A tryptophan lying just ahead of a CxxC motif marked the binding site on the target, a bacterial thiol-disulfide isomerase or thioredoxin. The binder was a minibinder of 78 residues. Every structure and outcome here reflects a prediction model's view of the interface, and none was measured in a lab.

Target sequence: MKKKIMVVLFTAFTVVLSAQTREFSGEALTDVFLTTAGKDITLSEILEANKGKTLFIDIWASWCKDCIESVPKLKTLHEKYEDVTFVFLSLDRSVEGWEKGLAKYELNYGQHYYIKAGWKGSPFCKSIKLDWIPRYLVVNPEGKIELFKAIETDDTQLINTLNQTIQ

Starting binder: QTPLQLQEAELKRQIAEVDRQFVEVMDAYMDMRYAAANGEVGPEEAAEFERQAEARLDALDAQAAQLLQQLQQVQQQQ

Backbone model:
């Protein structure tokens, strides 16, 4: 059927676009986040501090039901992939909401930052075409994006990417 | 309570309500994107809903920013 050919082309086009995005834009790199100590830090500074490490980035919020439902599975991934550094970037509406969420859901591992500019205002969120949370990315030890998008902890491309880091 | 304390409490209540509405619209926005990706909603209907949701989210962000500015002014007077 001719319709199946068109669907295949659309799917292949989407995959190719994801594979081509390996660099954070300059605007994304200058985006300013907040540490749990209340200090400003840019995406560039986060990446530089973690050079030589594989990063699993999780964009989440405490108001996000799907994000919260994923928390037990994220802990399992963190335990399995000991050499992967987990970086949580929050889209909570306020610092207070973010801090309460971290305590309530016991996110007591990994690095935690708050996206000060919010979903629509963040150059980082715009650069990755953020359209859903939770959103997962994998960044290699050189700071390049190895996985542009996953939204489930058992995504086949996500798991394959993480498995490559332990080999 | 002083008149400034009452004004501060009212602004905090209004900000909380704006944030509640923001989360409600965000949940509906993500639900619509999921339904469209699964073929449960047509692309034109989904695009119109998403446009309206984005406009609503923008309005809520602007409202929250305005209320936060007013709250900051009240707090500086105390």
């Amino acid at each position: 059927m001719k319709k199946k050919i068109m669907v295949v082309l659309f799917t292949a086009f989407t995959v190719v676009l994801s594979a081509q995005t390996r660099e954070f834009s300059g605007e994304a790199l200058t985006d300013v986040f907040l540490t749990t100590a209340g200090k400003d830090i840019t995406l560039s500074e986060i990446l530089e501090a973690n050079k030589g490490k594989t990063l699993f980035i999780d964009i989440w919020a405490s108001w996000c039901k799907d994000c919260i439902e994923s928390v037990p599975k994220l802990k399992t991934l963190h335990e399995k992939y000991e050499d992967v550094t987990f970086v949580f970037l929050s889209l909570d509406r306020s610092v207070e909401g973010w801090e309460k969420g971290l305590a309530k859901y016991e996110l007591n591992y990994g690095q935690h930052y708050y996206i000060k500019a919010g979903w629509k205002g963040s150059p980082f969120c715009k650069s990755i075409k953020l359209d859903w949370i939770p959103r997962y990315l994998v960044v290699n030890p050189e700071g390049k994006i190895e996985l542009f998008k996953a939204i489930e902890t058992d995504d086949t491309q996500l798991i394959n990417t993480l498995n490559q880091t332990i080999q | 309570q002083t008149p400034l304390q009452l004004q501060e409490a009212e602004l905090k209540r209004q900000i909380a309500e704006v944030d509640r509405q923001f989360v409600e619209v965000m949940d509906a926005y993500m639900d619509m994107r999921y339904a469209a990706a699964n073929g449960e909603v047509g692309p034109e209907e989904a695009a119109e809903f998403e446009r309206q949701a984005e406009a609503r989210l923008d309005a809520l962000d602007a409202q929250a920013a305005q209320l936060l500015q007013q709250l900051q002014q009240v707090q500086q007077q105390q």

That tryptophan, W63, sat in a target loop, as did R93, D131 and W132, while K65, D66, E69, W119 and K120 lay in helices. Along the binder's first helix, V23 rested on target W63, M26 on W63 and W119, and M30 on W132. On the same helix, F22 lay against target R93, and D19 and R33 formed salt bridges with target R93 and D131, respectively. From the second helix, D58 paired with target K120 and D61 with target R93. Each variant was made from the best design at that point, called the template.

The L6Q variant showed essentially unchanged predicted binding. Position 6 lay early in the first helix, where neither leucine nor the more polar glutamine kept any lasting contact with the target. The starting design remained the template.

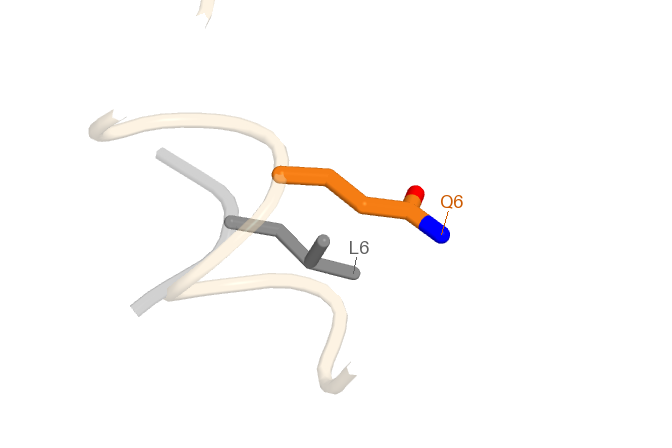
L6Q, with the old side chain in gray and the new one in orange; target residues, blue in the close-ups, were too distant to be drawn here. Here and below, any dashes link polar atoms that lie close in one sampled model; the text follows the consensus of the predictions, so the two can differ.

With D19L, modelled binding came out weaker than for the template. The aspartate had rested against target R93 and paired with its positive charge, whereas the leucine variant could not be placed reliably on the target. Leucine is similarly branched but uncharged, so the missing salt bridge was the likely cost. D19 stayed.

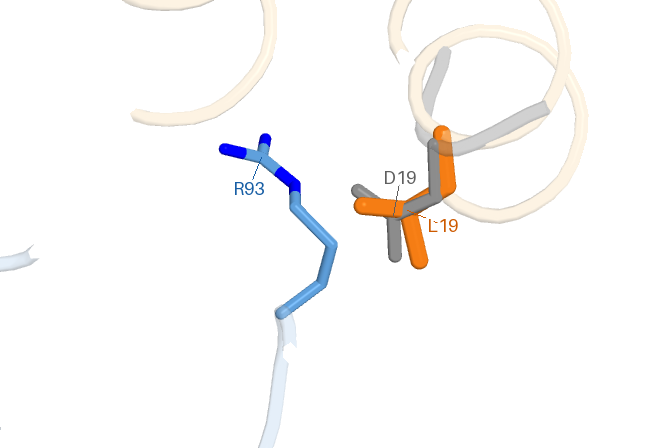
D19L laid onto the template's pose, with target R93.

In the D19F variant, predicted recognition of the target was poorer than in the template. An aromatic ring can stack on an arginine, but no dependable pose emerged to suggest that it did so with target R93. Together with the leucine result, this implied that a hydrophobic side chain could not stand in for the charge pair, and the mutation was dropped.

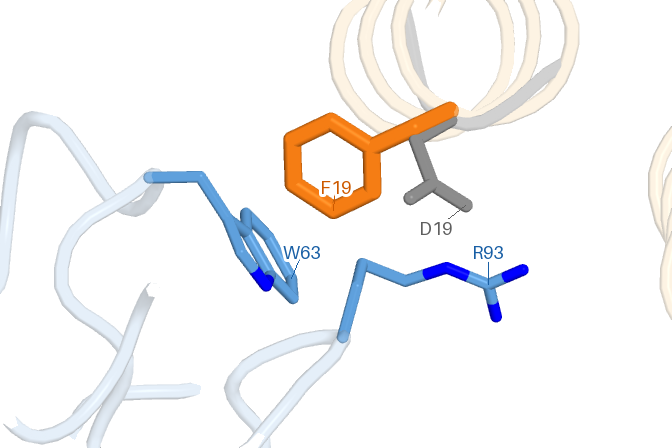
D19F laid onto the template's pose, with target W63 and R93.

By the model's reckoning, the M30A variant was a far weaker binder than the template. Methionine had reached from the first helix to target W132, and with alanine the binder's position became uncertain. A lone methyl group was probably too short to span the gap to the indole ring. The template kept its methionine.

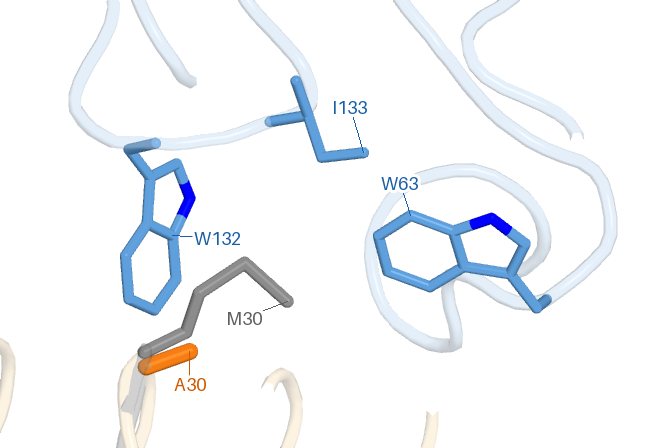
M30A laid onto the template's pose, with target W63, W132 and I133.

A64K, compared with the template, was predicted to enhance affinity for the target greatly. The alanine, on the second helix, had only grazed target R93, while lysine reached far enough to hydrogen-bond to that residue's backbone. This brought like charges close together, but the new bond apparently outweighed the repulsion, perhaps because binder D19 and D61 already offset the arginine's charge. Elsewhere, binder M30 gained contact with target I133. This variant became the template.

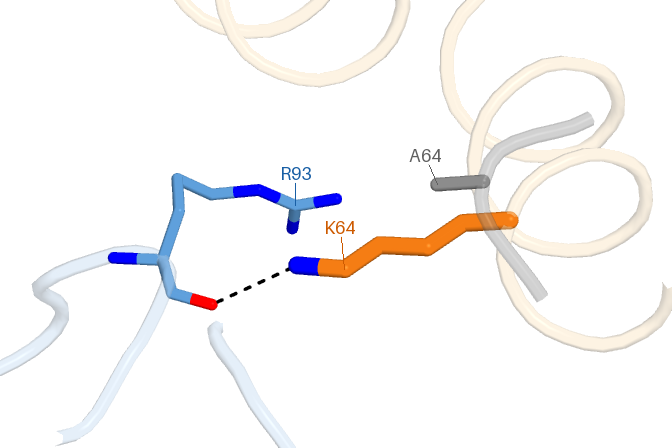
A64K, with target R93.

The F22V/M26E variant showed far poorer predicted binding. In the first helix, F22 had lain against target R93, and M26 against target W63 and W119; the variant had no well-defined placement. Valine removed a broad ring, and glutamate put a charge where a nonpolar chain had met the tryptophans. Either could have done the damage, and neither was kept.

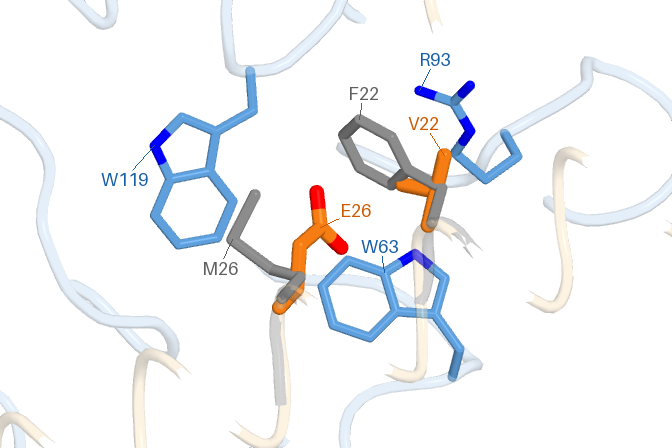
F22V and M26E laid onto the template's pose, with target W63, R93 and W119.

With F22S, computed binding came out far weaker than for the template. The model could no longer settle on a pose, and this time position 22 alone had changed. A small, polar serine presumably could not replace the flat surface that phenylalanine had offered target R93. The template was unchanged.

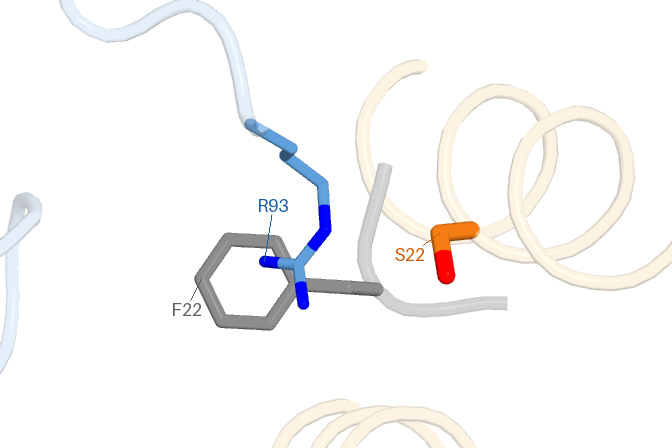
F22S, with target R93.

In the R33E/K64N variant, modelled recognition of the target was far poorer than in the template. R33, on the first helix, had paired with target D131, and K64, on the second, had bonded to the backbone of target R93. The variant gave no trustworthy pose. Glutamate may have repelled D131, and asparagine may have fallen short of the backbone, but the effects could not be separated. Both mutations were discarded.

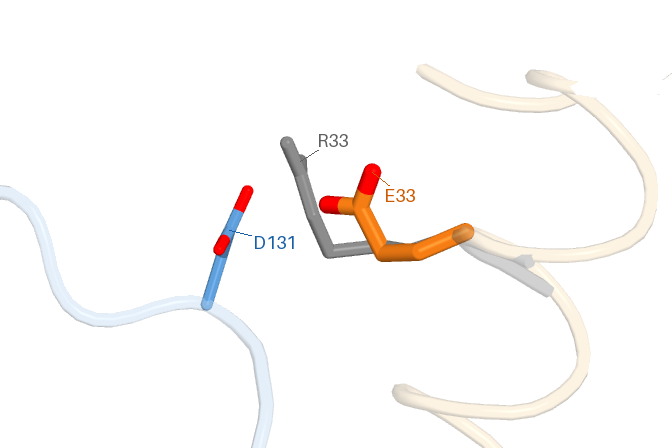
R33E laid onto the template's pose, with target D131.

By the model's reckoning, the D27Y variant was a weaker binder than the template. The aspartate, on the first helix, had only brushed target W63. Tyrosine lay against that tryptophan and hydrogen-bonded to the backbone of target W63 and K65, while binder M30 lost touch with target I133. The added contacts did not explain the decline, though the bulky ring may have disturbed the neighbouring fit. D27 was retained.

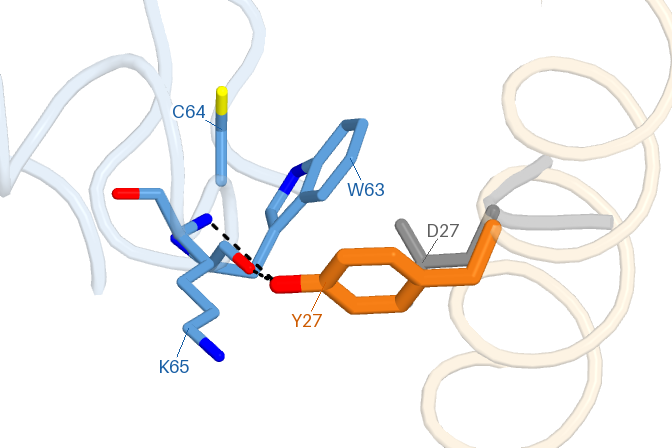
D27Y, with target W63, C64 and K65.

E54S, compared with the template, was predicted to reduce affinity sharply. This second-helix glutamate had made only glancing contact with target K120, yet the serine variant could not be positioned with any certainty. So light a contact did not account for so large a loss, although longer-range attraction to the lysine may have mattered. E54 stayed.

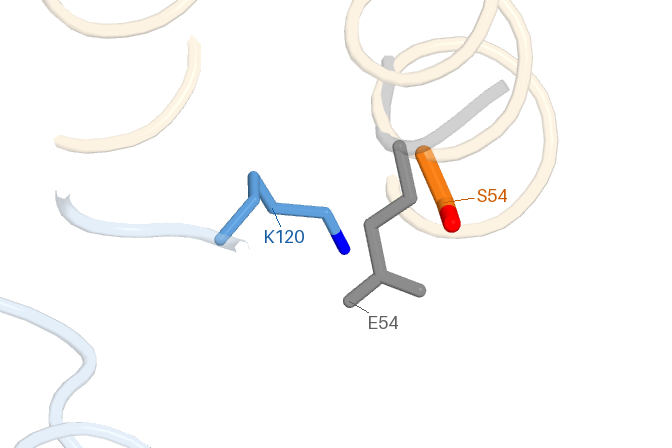
E54S laid onto the template's pose, with target K120.

The M30R variant showed better predicted binding. In the template, this first-helix methionine had nestled among target W63, W119, W132 and I133. Arginine kept the contact with W132, lay along target K65 and D66, and formed a salt bridge with D66. The binder shifted, so that its Y34 met and hydrogen-bonded to D66, while its R33 lost its packing and salt bridge with target D131. Arginine seemed to supply the reach that alanine had lacked, together with a suitably placed charge. This variant became the template, carrying A64K with it.

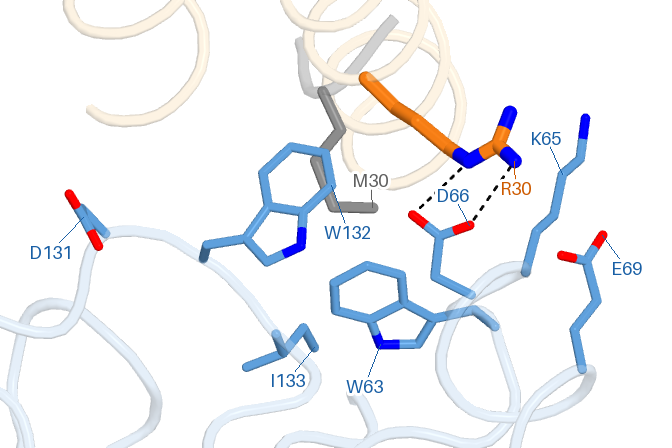
M30R, with target residues including W63, K65, D66, W132 and I133.

With V23W and K64E, modelled binding came out far weaker than for the template. V23, on the first helix, had sat against target W63, and K64, on the second, had donated a hydrogen bond to the backbone of target R93. No reliable arrangement was found for the variant. Tryptophan may have been too large for the valine's space, and glutamate could not act as the same kind of donor, but neither mutation was tested alone. Neither was carried forward.

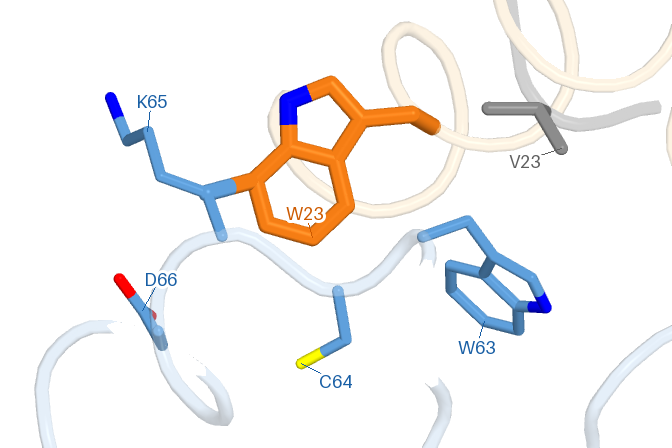
V23W, with target W63, C64, K65 and D66.

In the F22W/Y29R variant, predicted recognition of the target was improved over the template. Both positions lay on the first helix. Tryptophan kept the phenylalanine's contact with target R93 and extended to target W63. At position 29, tyrosine had skimmed target D131, and arginine only skimmed D131 and W119. The larger ring offered the more visible explanation, but a positive charge near D131 might also have helped, so the gain belonged to the pair. Both mutations entered the template.

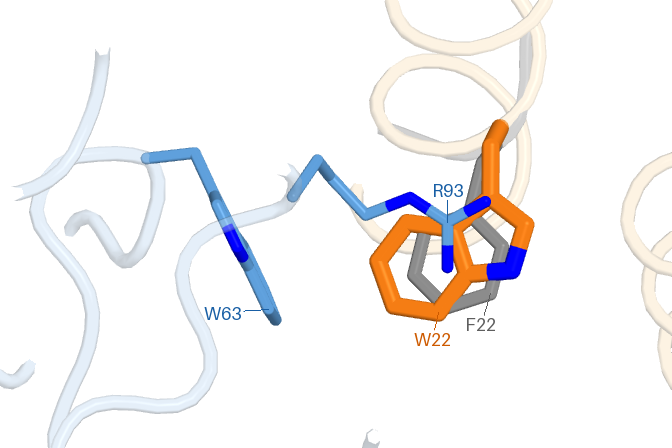
F22W, with target W63 and R93.

By the model's reckoning, the D19E variant was a weaker binder than the template. Glutamate lay against target R93 and formed a salt bridge just as aspartate had, so the contacts left the difference unexplained. Its extra methylene may have made the pairing more strained or more mobile. D19 was kept.

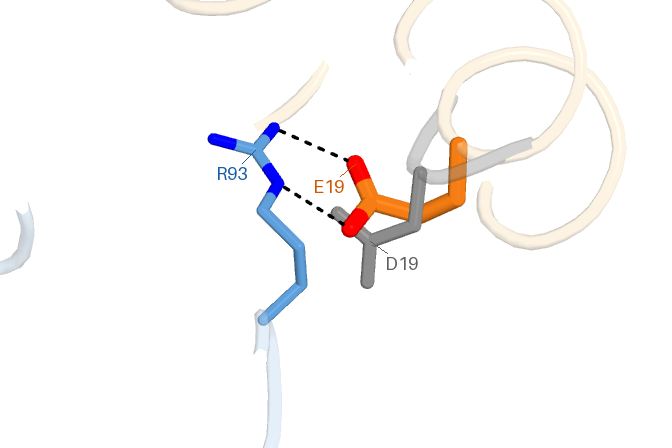
D19E, with target R93.

E54D, compared with the template, was predicted to roughly preserve affinity. In this template E54 formed a salt bridge with target K120, and the shorter aspartate did likewise. Binder W22 gained contact with target W119, and binder D58 settled against K120, without any clear benefit. Set beside the serine result, this suggested that charge mattered more than length at position 54. The template kept E54.

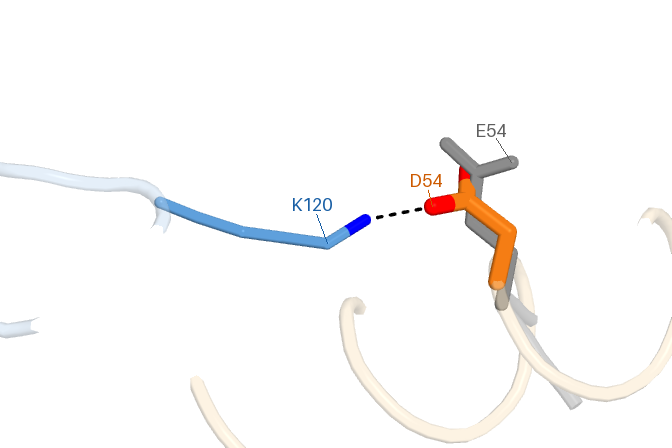
E54D, with target K120.

The best design overall carried F22W, Y29R, M30R and A64K. It was predicted to bind far better than the starting design, and its interface was modelled with confidence.

Final binder: QTPLQLQEAELKRQIAEVDRQWVEVMDARRDMRYAAANGEVGPEEAAEFERQAEARLDALDAQKAQLLQQLQQVQQQQ

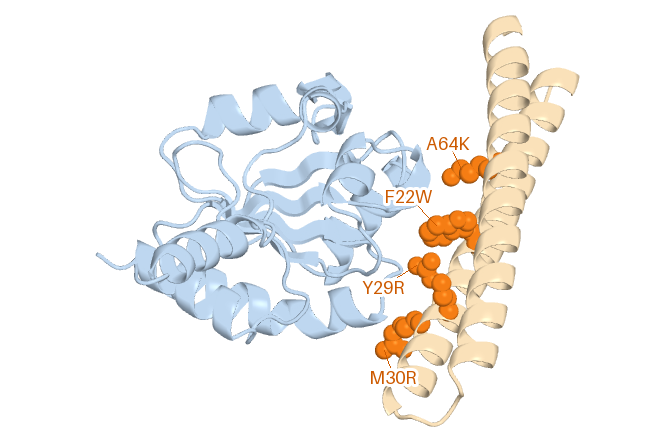
The whole final complex, with the target in pale blue, the binder in pale orange and the side chains that differ from the start as orange spheres.

The predictions favored a binder that surrounded target R93, with aspartates at 19 and 61, a large aromatic ring at 22, and a lysine at 64 reaching the arginine's backbone. Nonpolar V23 and M26 covered target W63, with M26 also meeting W119. Position 30 called for a long side chain, best of those tried an arginine, which joined binder Y34 against target D66 and W132. Nearby, binder R33 lay on W132 and bonded to the backbone of target D131. Acidic residues at 54 and 58 paired with target K120, and either acid served at 54.

The predictions disfavored small side chains at 22 or 30, serine at 54, tyrosine at 27, and hydrophobic residues or even glutamate at 19. Glutamate at 26, 33 or 64, asparagine at 64 and tryptophan at 23 also looked best avoided, although each appeared only alongside another mutation.